# Fitting a nanobody to a bacterial DNA repair protein

How do you cover a greasy patch of protein without stranding the polar groups around it? This site, on a DNA repair protein from Enterobacterales, mixes aromatic and aliphatic side chains with exposed backbone and charges of both signs. Any polar group that a binder cuts off from water needs a new partner.

Target sequence: MAFPSPARDFVAAPLSIDSLCNIYSPTVYLFRATHSSRLEAIKHGAVLVIDRALTPRDGSIIAAALNGEFQIVRYRTIPRVHLEKLDHPEQRLALTDEEIADNGAGICFGVVTHILNETAPLEQ

Starting nanobody: QVQLQESGGGLVAAGGSLRLSCAASGNFSSILIAGWYRQAPGKERELVASIFDTGRTDYADSVKGRFTISRDNAKNTVYLAMASLKPEDTAVYYCAAYPARRLSGGLYMFDNYDYWGQGTQVTVSS

Every structure and binding effect here is computed, and nothing is measured. Numbering runs sequentially along each chain, with no antibody scheme. A script picks the mutations, and each variant is built on and compared with the incumbent, the best design so far. Mutated residues belong to the nanobody, and the residues they contact belong to the target.

## 1. Positions 50 and 105

Q: Ser50 in CDR2 grazes target Gly68, and Gly105 in CDR3 grazes Tyr24. What does Ser50→Asp + Gly105→Pro do?

A: The pair is predicted to be strongly deleterious, with no reliable bound pose. Such faint contacts explain little, though a confined charge or a proline-stiffened loop could be costly.

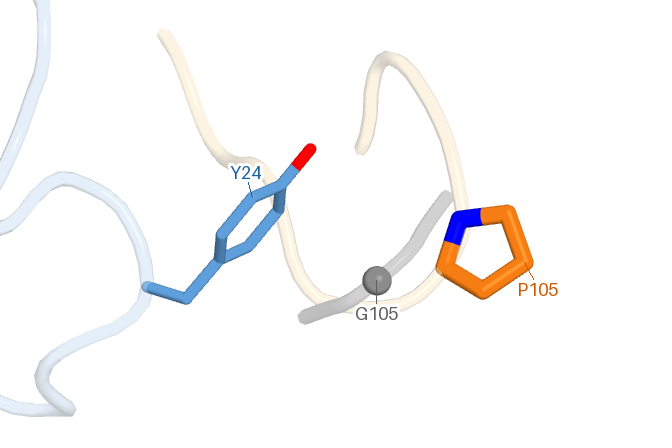
Gly105→Pro near target Tyr24, with the old side chain gray, the new one orange and target residues blue. Dashes in these pictures mark polar contacts in a single prediction; the text counts only contacts that most of the models share.

## 2. Positions 32 and 113

Q: Leu32 in CDR1 rests against target Tyr29, Phe70 and Phe109. Tyr113 in CDR3 lies over Gly68 and Glu69, hydrogen-bonding to the Gly68 backbone. How does Leu32→Asp + Tyr113→Ser fare?

A: The predicted effect is strongly deleterious, and no convincing complex forms. A carboxylate probably suits that aromatic cluster poorly, and serine lacks tyrosine's reach.

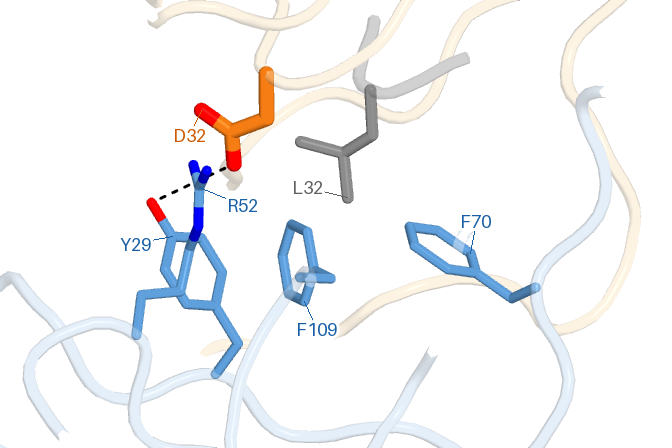
Leu32→Asp with target Tyr29, Arg52, Phe70 and Phe109.

## 3. Positions 52 and 104

Q: Phe52 in CDR2 leans on target Ala65, while Ser104 in CDR3 brushes Tyr24. What about Phe52→His + Ser104→Leu?

A: This variant is predicted to be neutral, so the incumbent stays. His52 touches Ala65, Leu66 and Gly68, and Leu104 finds no lasting partner. One flat ring can apparently stand in for another here.

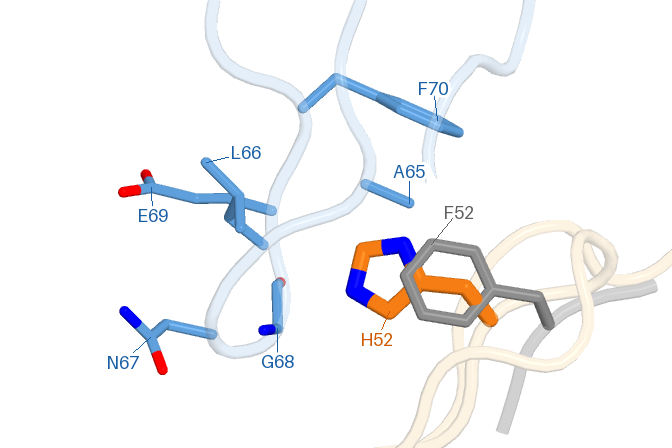
Phe52→His beside target residues Ala65 through Phe70.

## 4. Positions 56 and 98

Q: Arg56 in CDR2 forms a salt bridge with target Glu99 and touches Ile107. Tyr98 in CDR3 packs against Phe70. What follows from Arg56→Tyr + Tyr98→Asn?

A: Together they are predicted to be deleterious. The pose shifts, with Tyr56 hydrogen-bonding to Glu99 and touching Ala65, Gly106 and Ile107, while Asn98 loses steady contact. The new packing may not repay the lost salt bridge and aromatic contact.

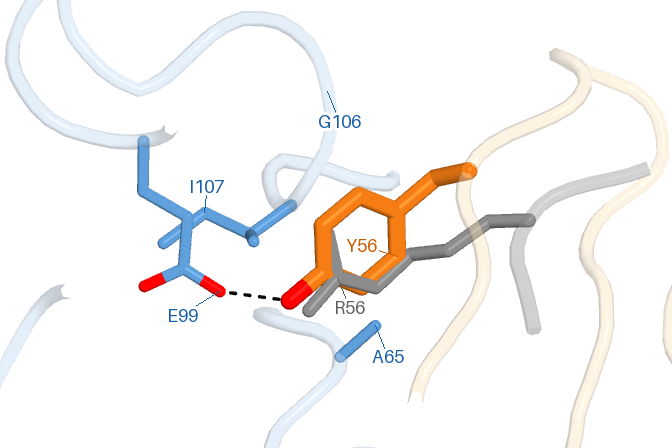
Arg56→Tyr with target Ala65, Glu99, Gly106 and Ile107.

## 5. Positions 33 and 112

Q: Ile33 in CDR1 covers target Gly68, Glu69 and Phe70, and Asn112 in CDR3 just reaches Thr34. What comes of Ile33→Leu + Asn112→Phe?

A: The change is predicted to be beneficial and becomes the incumbent. Leu33 adds a contact with Ala65. Phe112 spreads over Phe31, Ala33, His35 and Phe70 through Ile72, and pairs its backbone with Arg32. The nanobody's Tyr37 replaces Tyr113 in bonding to the target's Gly68 backbone. Broader packing may help, but neither mutation can claim the gain alone.

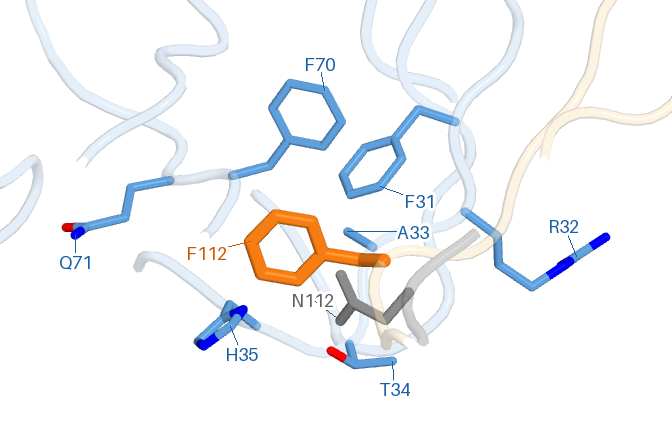
Asn112→Phe with target Phe31 through His35, Phe70 and Gln71.

## 6. Positions 98 and 110

Q: Tyr98 now packs against target Glu69 and Phe70 and bonds to the Phe70 backbone. Phe110 in CDR3 sits among Tyr29, Phe31, Phe70 and Phe109, pairing its backbone with Leu30 and Arg32. How does Tyr98→Gly + Phe110→Trp compare?

A: It is predicted to be strongly deleterious. Gly98 has no steady contact, and Trp110 retains only Phe31 and Phe70, without the backbone pairing. Glycine likely leaves a gap, and tryptophan may be too bulky to let the backbones meet.

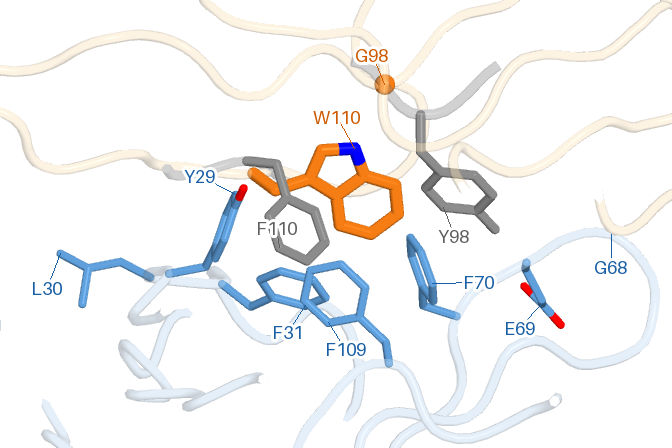
Phe110→Trp + Tyr98→Gly with target Tyr29 through Phe31, Gly68 through Phe70, and Phe109.

## 7. Positions 50 and 53

Q: In CDR2, Ser50 skims target Gly68 and Asp53 forms a salt bridge with Arg52. What is the effect of Ser50→Gly + Asp53→Ser?

A: A strongly deleterious effect is predicted, with no dependable pose. Losing the charge pair is a plausible cause. Both variants that replace Ser50 fare badly, however, so it may matter too.

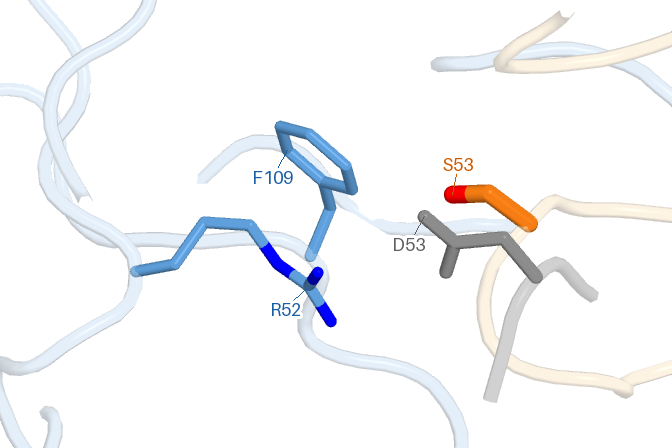
Asp53→Ser with target Arg52 and Phe109.

## 8. Positions 32 and 108

Q: Leu32 touches target Tyr29, Phe70 and Phe109. Tyr108 in CDR3 rests on Tyr29 and pairs its backbone with Leu30. What does Leu32→Thr + Tyr108→Phe bring?

A: The prediction is neutral, and the incumbent remains. Thr32 keeps only Phe109, while Phe108 touches Pro26 and Tyr29. Position 32 seems able to give up some packing, perhaps because threonine is uncharged and retains a methyl group.

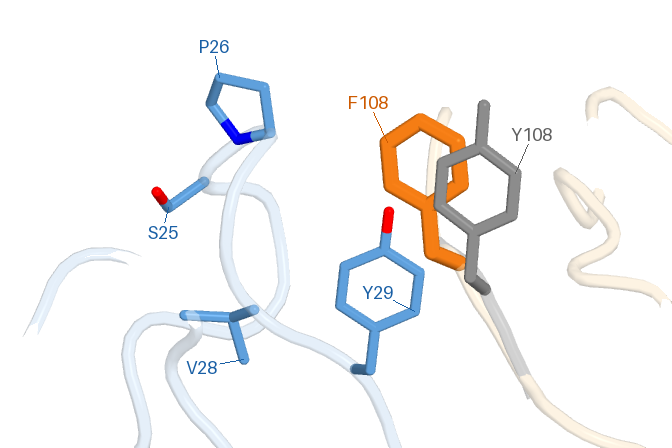
Tyr108→Phe with target Ser25, Pro26, Val28 and Tyr29.

## 9. Positions 108 and 112

Q: Tyr108 engages target Tyr29 and Leu30, and Phe112 has its broad footprint around Phe31 and Phe70. What about Tyr108→Phe + Phe112→Ser?

A: These mutations are predicted to be neutral and are not kept. Phe108 reproduces the tyrosine's contacts, suggesting a dispensable hydroxyl. Ser112 covers less surface but keeps the backbone pairing with Arg32. It adds hydrogen bonds to that backbone and to Thr34, which may offset the missing ring.

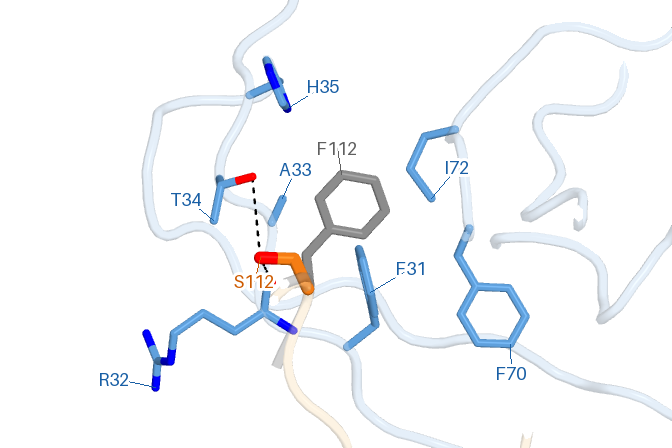
Phe112→Ser with target Phe31 through His35, Phe70 and Ile72.

## 10. Positions 54 and 112

Q: Thr54 in CDR2 scarcely meets target Arg52, and Phe112 packs around Phe31 and Phe70. How does Thr54→Asp + Phe112→Tyr turn out?

A: This pair is predicted to be beneficial and is carried forward. Asp54 gives Arg52 a second salt bridge. Tyr112 touches Phe31 and Thr34 and bonds to the Phe70 backbone. The nanobody's Arg56 leaves Glu99 for the target backbone at Ala105 and Cys108, close to Arg52. The extra acid may make those neighboring positive charges easier to bear.

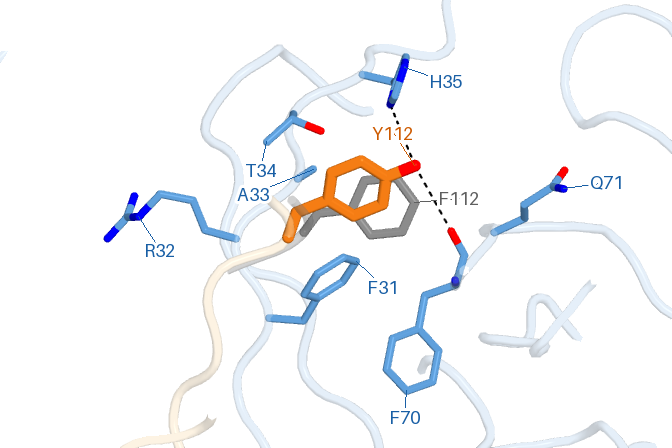
Phe112→Tyr with target Phe31 through His35, Phe70 and Gln71.

## 11. Positions 33 and 98

Q: Leu33 contacts target Ala65, Glu69 and Phe70. Tyr98 shares the last two and bonds to the Phe70 backbone. What happens with Leu33→Ile + Tyr98→Asn?

A: No trustworthy pose emerges, and the variant is predicted to be strongly deleterious. The starting design docks with Ile33, and every variant lacking Tyr98 loses ground, so suspicion falls on the missing tyrosine.

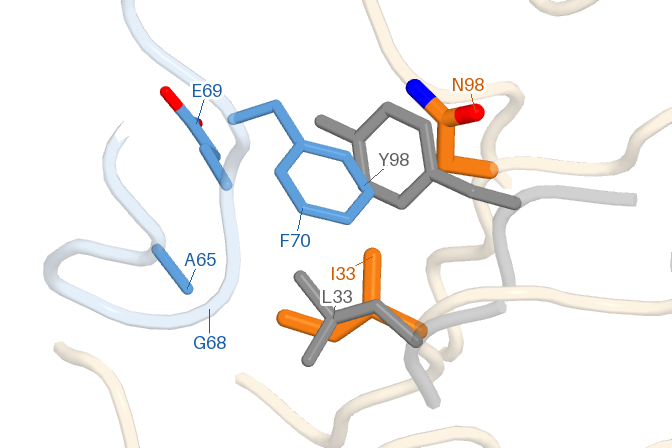
Leu33→Ile + Tyr98→Asn with target Ala65, Gly68, Glu69 and Phe70.

## 12. Positions 56 and 107

Q: Arg56 bonds to the target backbone at Ala105 and Cys108 and touches Gly106, near Arg52. Leu107 in CDR3 nestles against Ile23, Val28 and Leu30. How does Arg56→Leu + Leu107→Tyr do?

A: Both together are predicted to be strongly deleterious. Leu56 merely brushes Ala105, and Tyr107 only grazes Leu30. A leucine side chain cannot donate arginine's hydrogen bonds, and tyrosine may be too large for the aliphatic patch.

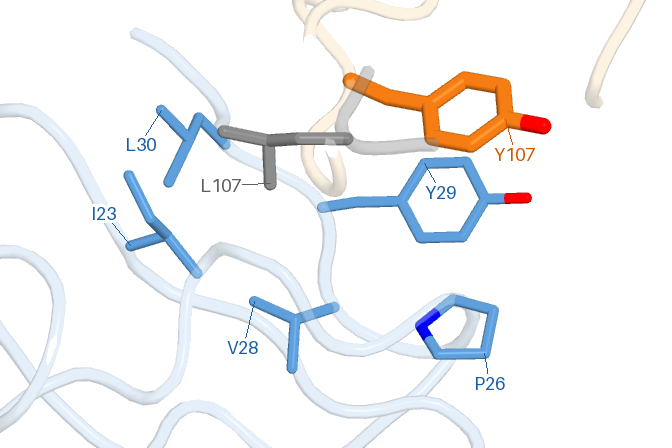
Leu107→Tyr with target Ile23, Pro26, Val28, Tyr29 and Leu30.

## 13. Positions 58 and 110

Q: Asp58 in CDR2 sits near a like charge, target Glu99. Phe110 packs against Tyr29 through Phe31, Phe70 and Phe109, pairing its backbone with Leu30. What does Asp58→Lys + Phe110→Leu do?

A: A beneficial effect is predicted, giving a new incumbent. Lys58 forms a salt bridge with Glu99. Leu110 keeps Phe31 and Phe70 and pairs its backbone with both Leu30 and Arg32. Turning repulsion into attraction probably helps, and the smaller side chain may let the backbones settle, but their shares cannot be separated.

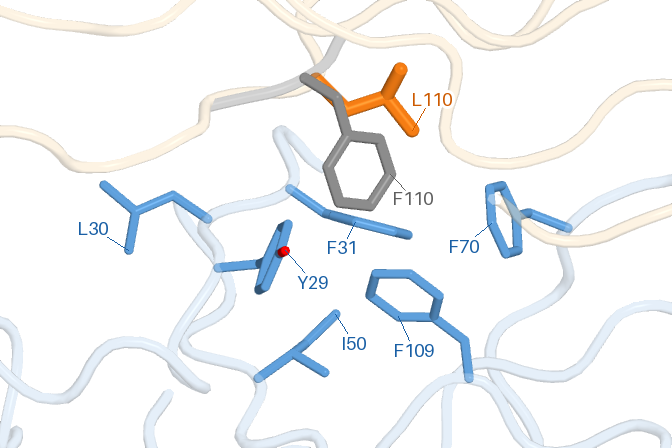
Phe110→Leu with target Tyr29, Leu30, Phe31, Ile50, Phe70 and Phe109.

## 14. Positions 56 and 103

Q: Arg56 still bonds to the target backbone at Ala105 and Cys108, beside Arg52. Leu103 in CDR3 lightly touches Leu30. What results from Arg56→Phe + Leu103→Ala?

A: The outcome is predicted to be strongly deleterious, with no credible pose. Arginine's hydrogen bonds may be worth more than the nearby repulsion costs, although Leu103 could also support its own loop.

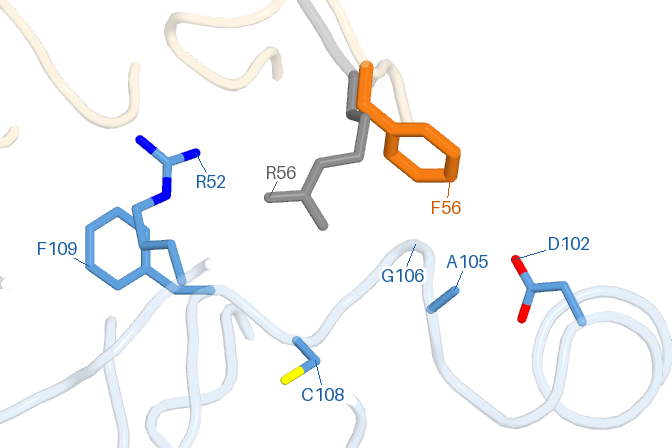
Arg56→Phe with target Arg52, Asp102, Ala105, Gly106, Cys108 and Phe109.

## 15. Positions 32 and 54

Q: Leu32 now touches target Tyr29, Phe31, Phe70 and Phe109, and Asp54 pairs with Arg52. What about Leu32→Asn + Asp54→Thr?

A: This combination is predicted to be strongly deleterious. Asn32 holds only Phe109, and Thr54 trades the salt bridge for packing and a backbone hydrogen bond at Gly106. Thr32 is tolerated with equally sparse packing in variant 8, so the lost charge or the more polar amide is a likelier cause.

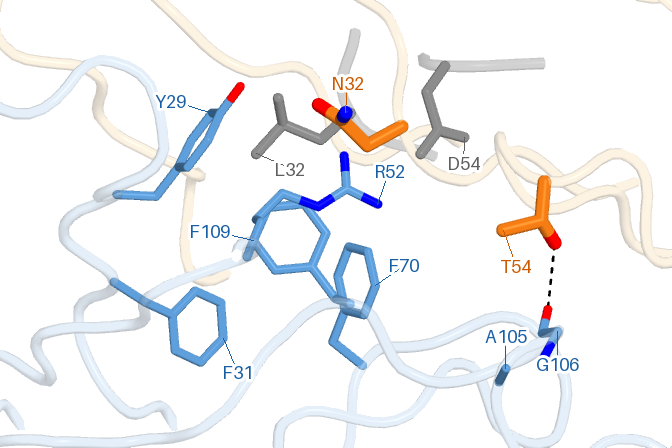
Leu32→Asn + Asp54→Thr with target Tyr29, Phe31, Arg52, Phe70, Ala105, Gly106 and Phe109.

## 16. Positions 52 and 54

Q: Phe52 lies against target Ala65, Phe70, Ile107 and Phe109, while Asp54 bridges to Arg52. How does Phe52→Tyr + Asp54→Tyr fare?

A: It is predicted to be strongly deleterious. Tyr52 keeps the packing and adds hydrogen bonds to Arg52 and the backbone of Cys108 and Phe109. Tyr54 finds no stable partner, however, and the nanobody's Arg56 loses its backbone bonds. Removing the acid again appears to unsettle this corner.

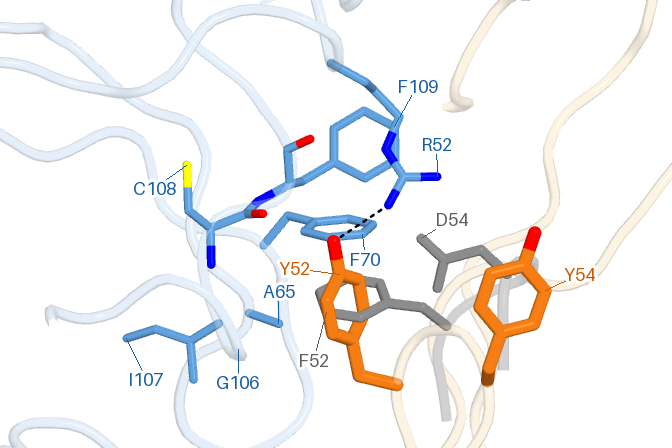
Phe52→Tyr + Asp54→Tyr with target Arg52, Ala65, Phe70 and Gly106 through Phe109.

## What this target wants

The best design is variant 13, which carries Ile33→Leu + Thr54→Asp + Asp58→Lys + Phe110→Leu + Asn112→Tyr. It is predicted to be a large improvement on the start, with a confidently modelled interface.

Final nanobody: QVQLQESGGGLVAAGGSLRLSCAASGNFSSILLAGWYRQAPGKERELVASIFDDGRTKYADSVKGRFTISRDNAKNTVYLAMASLKPEDTAVYYCAAYPARRLSGGLYMLDYYDYWGQGTQVTVSS

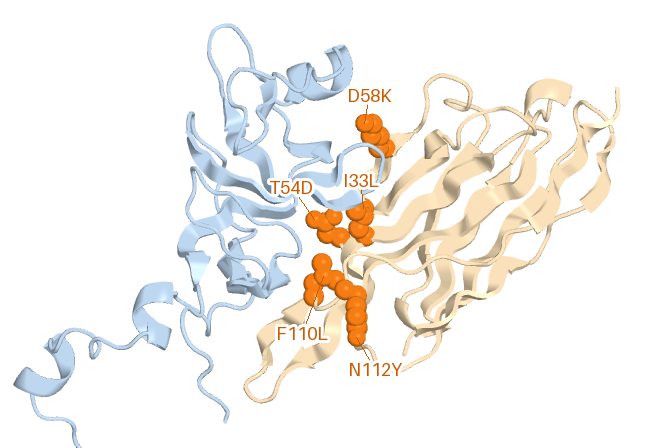
The final complex, with the target pale blue, the nanobody pale orange and side chains that differ from the start as orange spheres.

Because mutations come in pairs, single-position preferences are inferences. The predictions favor a hydrophobic core of nanobody Leu32, Leu33, Phe52, Tyr98 and Leu110 around target Phe70, with Leu107 on the neighboring aliphatic patch. The nanobody backbone at 108 and 110 pairs with the target strand at Leu30 and Arg32, while its Tyr37 and Tyr98 bond to target backbone nearby.

Around that core, they favor complementary charges: nanobody Asp53 and Asp54 for target Arg52, and Lys58 for target Glu99. The model also pairs nanobody Lys64 with target Glu98 and nanobody Asp111 with target Arg32. Nanobody Arg56 appears worth keeping for its hydrogen bonds to target backbone. Position 108 accepts tyrosine or phenylalanine, and 112 accommodates a ring or a small hydrogen-bonding side chain.

The predictions discourage replacing the nanobody's Ser50, Arg56 or Tyr98, putting aspartate or asparagine at 32, adding bulk at 107 or 110, and removing either acid that faces target Arg52.